The starting design was a 121-residue nanobody that had no reliably predicted way of sitting on its target, a cytoplasmic protein from Salmonella enterica. However plausible they look, all structures and binding effects here were computed, not measured.

Target sequence: MRDIVTFSADNAGPEPDGIKIRPCKYAVAQTGYLVSAAEFEFVPLWRFYCLHCDRPVKLVMAQGQEPAHFMHVDNDLSDIAGTCPFVLKA

Starting nanobody: QVQLVESGGGLVQAGGSLRLSCAASGRTSSILISGWFRQAPGKEREFVAVVSWNRDITDYAHSVKGRFTISRDNAKNTVYLQMNSLKPEDTAVYYCAVRSRIGGYGYKRYWGQGTQVTVSS

Predicted structure:
Amino acid sequence: MRDIVTFSADNAGPEPDGIKIRPCKYAVAQTGYLVSAAEFEFVPLWRFYCLHCDRPVKLVMAQGQEPAHFMHVDNDLSDIAGTCPFVLKA
Amino acid sequence: QVQLVESGGGLVQAGGSLRLSCAASGRTSSILISGWFRQAPGKEREFVAVVSWNRDITDYAHSVKGRFTISRDNAKNTVYLQMNSLKPEDTAVYYCAVRSRIGGYGYKRYWGQGTQVTVSS
């Protein structure tokens, strides 16, 4: 696996700037605590941040075969592609 | 505001073990997340492991999962990295990092100076 979660590398879908966003199990909540995507039954009105690069992430609830996860949401991630394990160069 | 001192690095044969320690001092009551990163010569710094300070959540880079274990001792303000089954590819400077709350909003990541780990064949 190309990341530290059990998700497929291709769950993130293509991005227009040649960057792939991989899902992750954990994020930092706005309180500063590490949280698991799996502990939520619904999406709260909270802000979440990447535990590796501090950029904003969103909580995506489980759907079908895809478990709940966090994903990067910034418009431009080129400055961290290749250094954040969840923001890959295509 | 938070100072980090790594220790436990050194030279070890492939297949061996080392235990790294990272002692935090200063405003340690604000520490929320601790982790380890590493940087091999000519490469960018990469994530190794992370642990939450107040929860039982840990995470690891795929390349070390099953071989490395992160742990913490809150009473000593210390985080550990137990490295087993070491490979020459694990040779790097290992950096301790913490994420600490600052004031009533935001947080800052603090870094140690690093400790060298060299794994020989």

Numbering runs sequentially along each chain, without an antibody scheme. Residues are the binder's unless marked as the target's.

## Mutant 1: D59→G, G106→K

These mutations removed a negative charge from CDR2 and added a positive one to CDR3, at positions with no assignable contacts. Afterwards, the binder was predicted to bind more loosely. It still lacked a dependable pose, so contacts could not explain why.

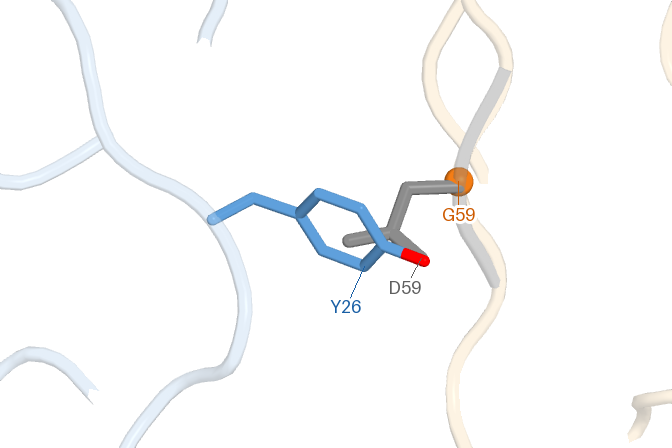
D59→G near target Y26, with the old binder laid onto the new pose (old side chain gray, new orange, target residues blue). Each close-up shows one of several predicted models, with close polar atoms joined by dashes; the discussion ignores those that don't recur across predictions.

## Mutant 2: R99→M, R109→G

Two CDR3 arginines, neither with a known partner, were replaced by uncharged residues. The computed verdict for binding was impairment. The placement remained uncertain, and the starting design stayed the running best.

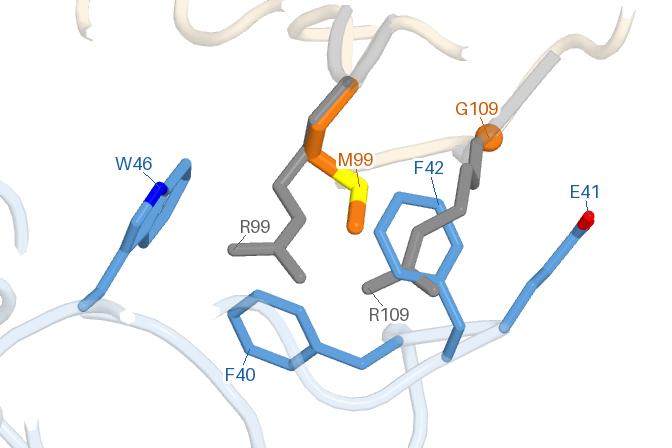
R99→M and R109→G near target F40, E41, F42 and W46, with the old binder laid onto the new pose.

## Mutant 3: I33→F, R109→K

CDR1 received an aromatic ring, while CDR3 traded one positive side chain for another; the old contacts were unknown. The predicted binding call was essentially no change. No clear pose emerged, and the pair was not kept.

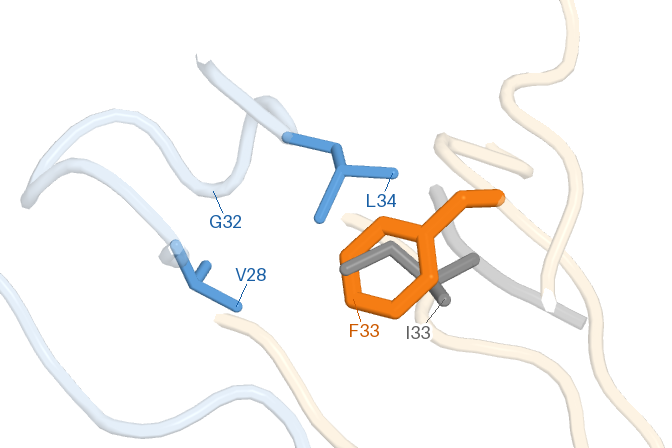
I33→F beside target V28, G32 and L34.

## Mutant 4: S52→Y, Y107→F

Again without defined contacts, a small CDR2 serine became a bulky tyrosine, and a CDR3 tyrosine lost its hydroxyl. Modelled with the target, this mutant was seemingly a weaker binder than the start. Neither mutation could be singled out as the cause.

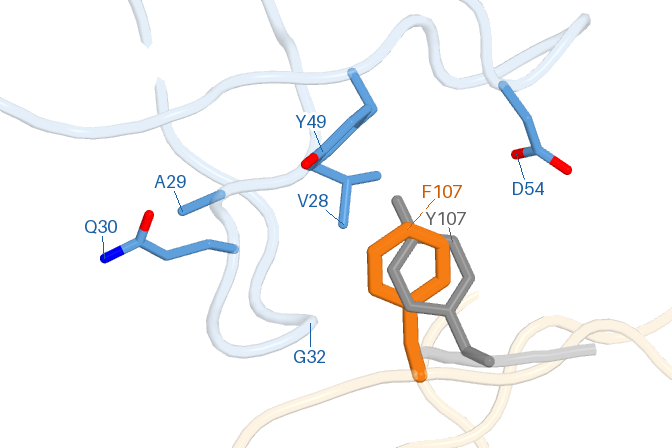
Y107→F among target V28, G32, Y49 and D54.

## Mutant 5: I33→D, R99→Y

An acid replaced hydrophobic I33 and a ring replaced charged R99, neither of which had established partners. In the predictions, the pair appeared detrimental to binding. There was no trustworthy structure from which to infer a reason.

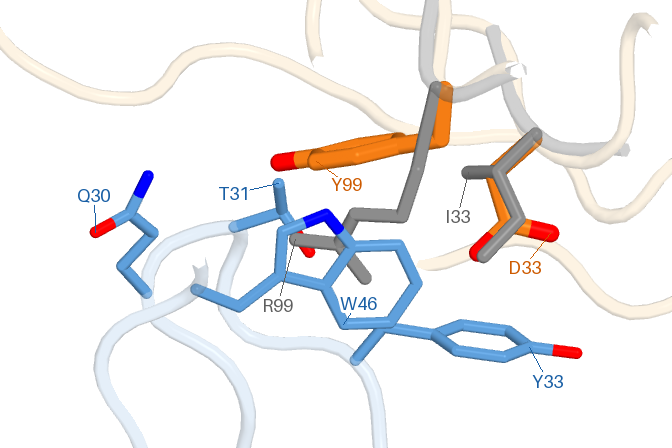
R99→Y and I33→D near target Q30, T31, Y33 and W46, with the old binder laid onto the new pose.

## Mutant 6: R55→G, Y107→W

CDR2 lost an arginine and CDR3 received a larger ring, at sites whose contacts were unresolved. Engineered into the running best, the mutations roughly preserved predicted binding. The pose stayed unsettled, and the starting design was retained.

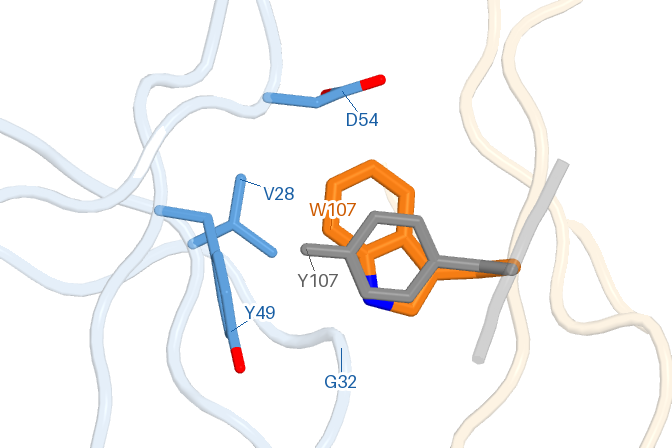
Y107→W among target V28, G32, Y49 and D54.

## Mutant 7: I33→F, D59→G, G106→K, R109→K

This mutant combined the mutations of mutants 1 and 3, all at positions without assigned contacts. After these changes, the binder was predicted to bind tighter, and it became the running best.

A defined pose appeared. F33 rested against target V28 and L34, and K109 hydrogen-bonded to the backbone of target H52. G59 only grazed target Y26, while K106 had no consistent partner. A ring covering aliphatic side chains is a plausible anchor, but no single mutation could take the credit. Pairs that had been harmful or neutral apart helped together.

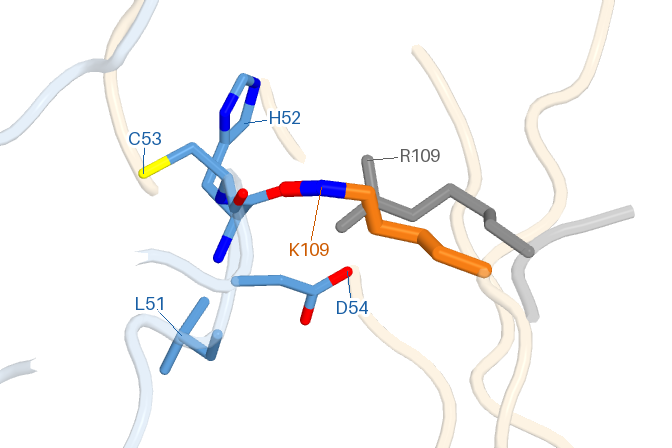
R109→K beside target L51, H52, C53 and D54.

## Mutant 8: Y107→V

Valine replaced Y107, which had lain against target T31 and G32 and hydrogen-bonded to their backbone. The modelled verdict was impaired binding, so tyrosine stayed. The pose became uncertain, perhaps because a short, branched, nonpolar side chain offered neither a ring's reach nor a polar group.

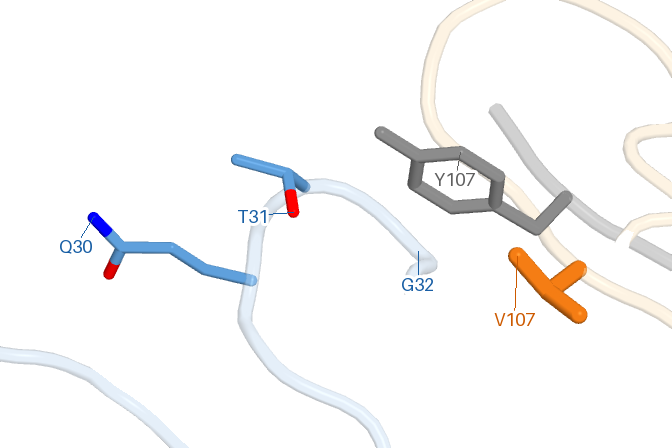
Y107→V near target Q30, T31 and G32.

## Mutant 9: G59→F

Phenylalanine replaced G59 in CDR2, which had only brushed target Y26. The computed binding call was a large loss. The binder no longer settled in a clear position. There may have been too little room for a ring, or the backbone may have needed glycine's flexibility.

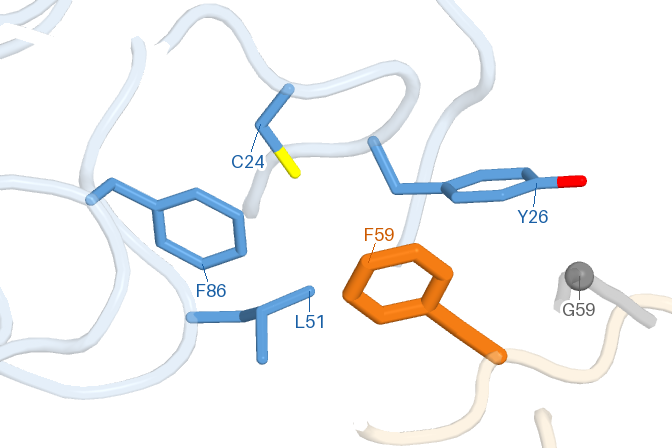
G59→F near target C24, Y26, L51 and F86.

## Mutant 10: L32→S, R99→N

Smaller polar residues replaced L32, which had leaned on target G32 and Y33, and R99, which had formed a salt bridge with target D54. Modelled in complex, this mutant seemed a far stronger binder, and both mutations were carried forward.

S32 and N99 each hydrogen-bonded to the backbone of target G32, and S32 still touched target Y33. Elsewhere, V50 gained contact with target L51, while K109 lost its bond to the backbone of target H52. Glycine leaves its backbone accessible, so short polar side chains probably allowed a closer fit, although their separate contributions were unknown.

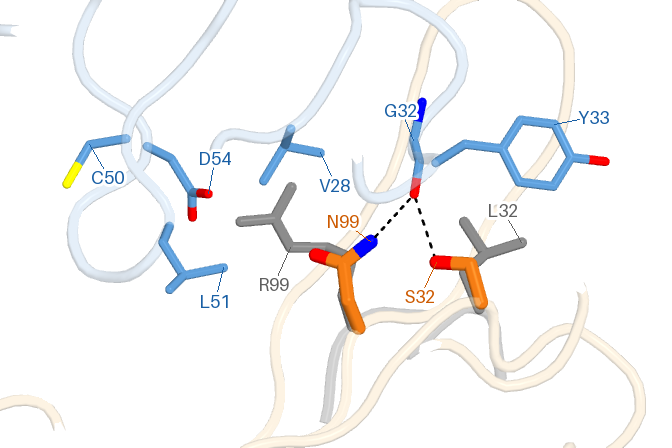
R99→N and L32→S around target G32, Y33, L51 and D54.

## Mutant 11: F33→I

This reversion removed the ring that sat against target V28, L34 and L51. It appeared severely detrimental to predicted binding and was discarded. No dependable pose survived. As a lone change, it showed that F33 mattered in this background, probably because isoleucine, though hydrophobic, could not cover the same patch.

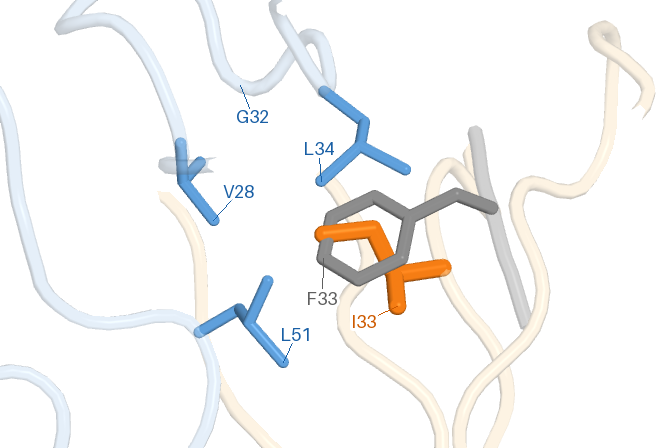
F33→I among target V28, G32, L34 and L51.

## Mutant 12: S52→T, R101→D, Y105→W, Y107→V

S52 had touched target L34, and R101 had lain along target G32 and Y33, hydrogen-bonding to the latter. Y105 had covered target Q30 and T31, while Y107 had met target V28, G32, Y49 and D54, with a hydrogen bond to that aspartate.

Built into the running best, the four mutations greatly loosened predicted binding. The pose was lost. Reversing the charge at 101 and shrinking 107 were plausible causes, but the effects could not be separated.

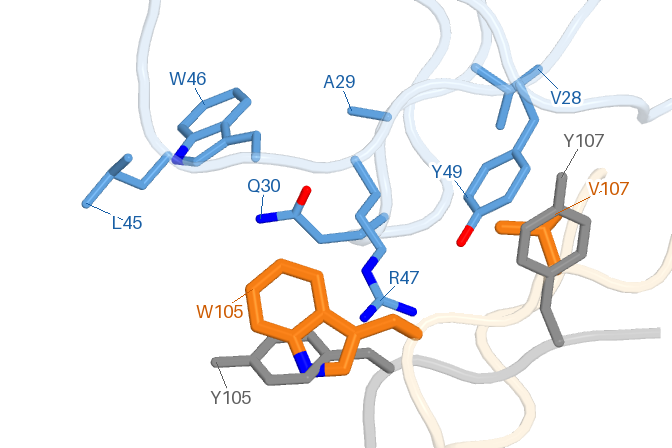
Y107→V and Y105→W near target V28, Q30, W46 and Y49.

## Mutant 13: S32→G, F33→L, I57→P, T58→V

S32 had bonded to the backbone of target G32, and F33 had covered the hydrophobic patch. I57 had contacted target Y26, L34 and V35, while T58 skimmed target Y26. After these mutations, the binder was expected to bind far more loosely. Its placement became unreliable. Losing the serine hydroxyl or the ring, or constraining CDR2 with proline, could each have contributed.

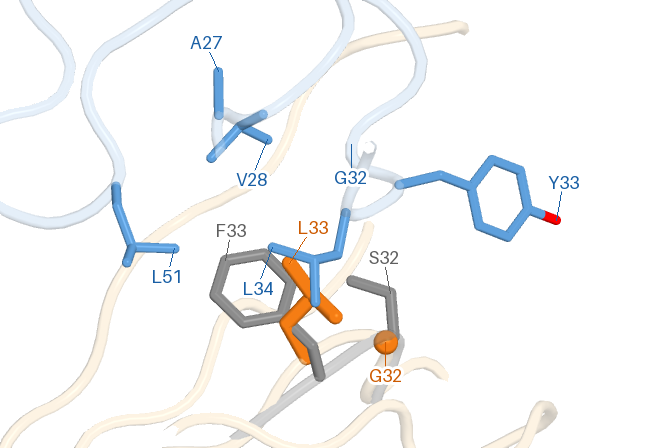
F33→L and S32→G near target V28, G32, Y33 and L34, with the mutant laid onto the earlier design's pose.

## Mutant 14: K106→Q, Y107→N

Amides replaced K106, which had scarcely reached target Q30, and Y107, which had spanned target V28, G32, Y49 and D54. The computed verdict was little change in binding, and the running best stood.

Q106 had no stable partner, and N107 only brushed target Q30, T31 and G32. Meanwhile, T58 gained a backbone hydrogen bond to target Y26, which may have offset the lost packing. A ring at 107 was apparently not indispensable.

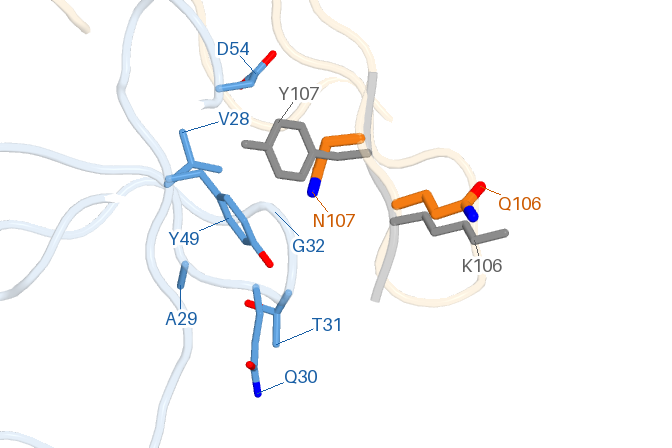
Y107→N and K106→Q near target Q30, T31, G32 and Y49.

## Mutant 15: K109→R

Arginine replaced K109, which had hydrogen-bonded to the backbone of target L51, rested on target H52 and formed a salt bridge with target D54. The predicted binding call was a heavy loss, so lysine stayed. No clear pose remained despite the conserved charge, suggesting that arginine's broad guanidinium group fitted poorly where lysine's compact amine had sat.

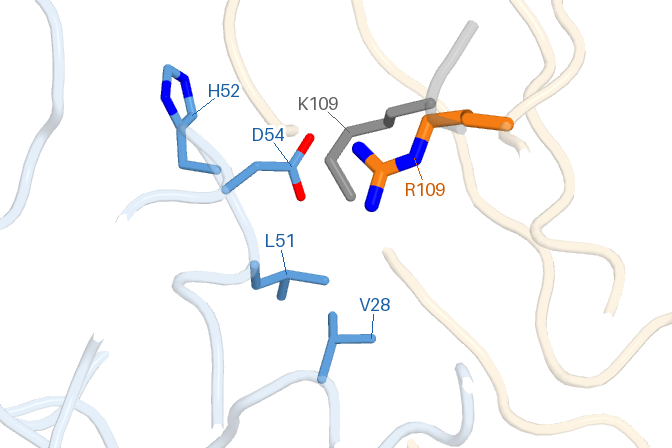
K109→R beside target V28, L51, H52 and D54.

## Mutant 16: Y107→W

Tryptophan replaced the tyrosine that had contacted target V28, G32, Y49 and D54 and hydrogen-bonded to the last. The mutation appeared beneficial to modelled binding and entered the running best.

W107 touched the same residues without the hydrogen bond, and I57 lost contact with target V35. The broader ring probably packed well enough to outweigh both losses. The same mutation had brought no gain in mutant 6, where it accompanied R55→G in a binder with no settled pose.

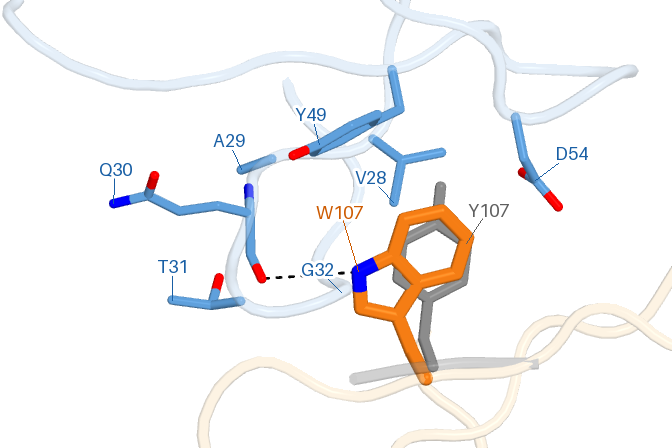
Y107→W among target V28, G32, Y49 and D54.

## Mutant 17: S32→V, V50→L

Larger hydrophobic residues replaced S32, which had bonded to the backbone of target G32 and touched target Y33, and V50, which had sat against target Y26 and L34. Introduced into the running best, they sharply loosened predicted binding. The pose became undefined. Valine lacks serine's hydroxyl, and leucine may have crowded its neighbors, but neither was tested alone.

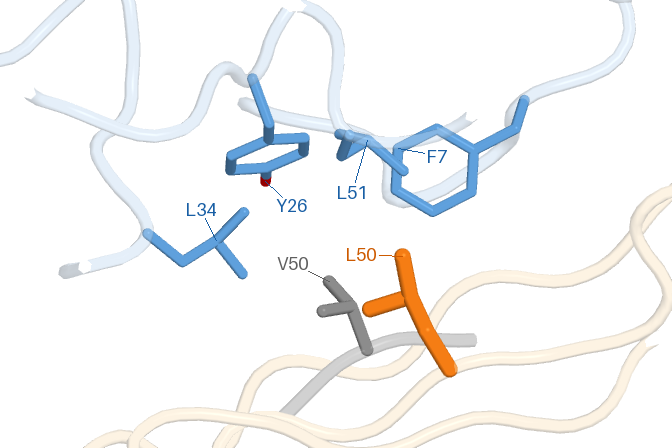
V50→L near target F7, Y26, L34 and L51.

## Mutant 18: I57→L

I57, which had rested on target Y26 and L34, became its isomer leucine. Afterwards, the binder was predicted to bind much as before, and the mutation was not kept. L57 touched target L34 and V35, while S52 lost contact with target L34, apparently a roughly even trade.

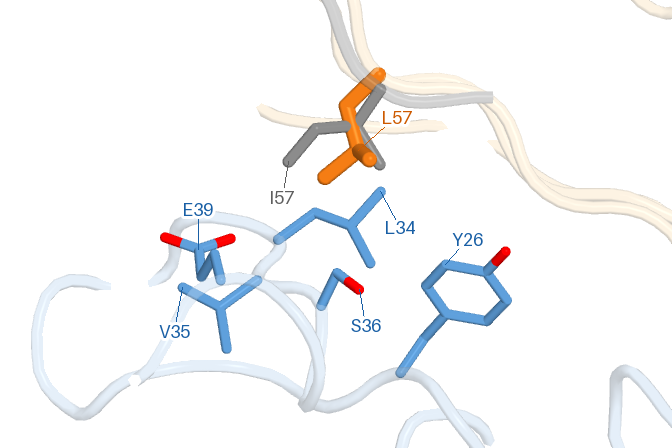
I57→L beside target Y26, L34, V35, S36 and E39.

## The overall best design

Mutant 16 was the overall best, with a confidently modelled interface and far better predicted binding than the start. It carried L32→S, I33→F, D59→G, R99→N, G106→K, Y107→W and R109→K.

Final sequence: QVQLVESGGGLVQAGGSLRLSCAASGRTSSISFSGWFRQAPGKEREFVAVVSWNRDITGYAHSVKGRFTISRDNAKNTVYLQMNSLKPEDTAVYYCAVNSRIGGYKWKKYWGQGTQVTVSS

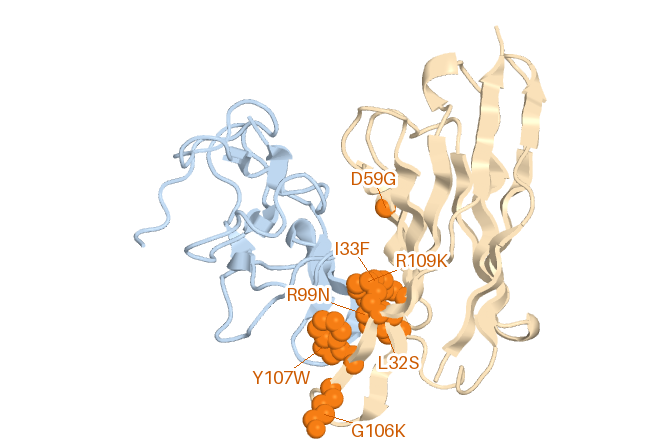
The whole final complex, with the target pale blue, the binder pale orange and side chains that differ from the start as orange spheres.

## What this target wanted

The predictions favored phenylalanine at binder position 33, over target V28, L34 and L51, and short polar residues at 32 and 99 that bonded to the backbone of target G32. They preferred tryptophan at 107, against target V28, G32, Y49 and D54, and lysine at 109, beside target L51, H52 and D54.

Around this core, V50 and I57 covered target Y26 and L34, R101 and Y105 held the target stretch from Q30 to Y33, and R55 formed a salt bridge with target E39. Framework residues F37, R45, F47 and W111 met the surface around target L51 and H52, and E44 reached target L88 and K89, although none of these framework positions was varied.

Leucine at 57 was tolerated, as were amides at 106 and 107 together. The predictions argued against phenylalanine at 59, isoleucine at 33, valine at 107 and arginine at 109, and, less certainly, against losing the hydroxyl at 32. At the core, they favored a particular side-chain shape as well as suitable charge or hydrophobicity.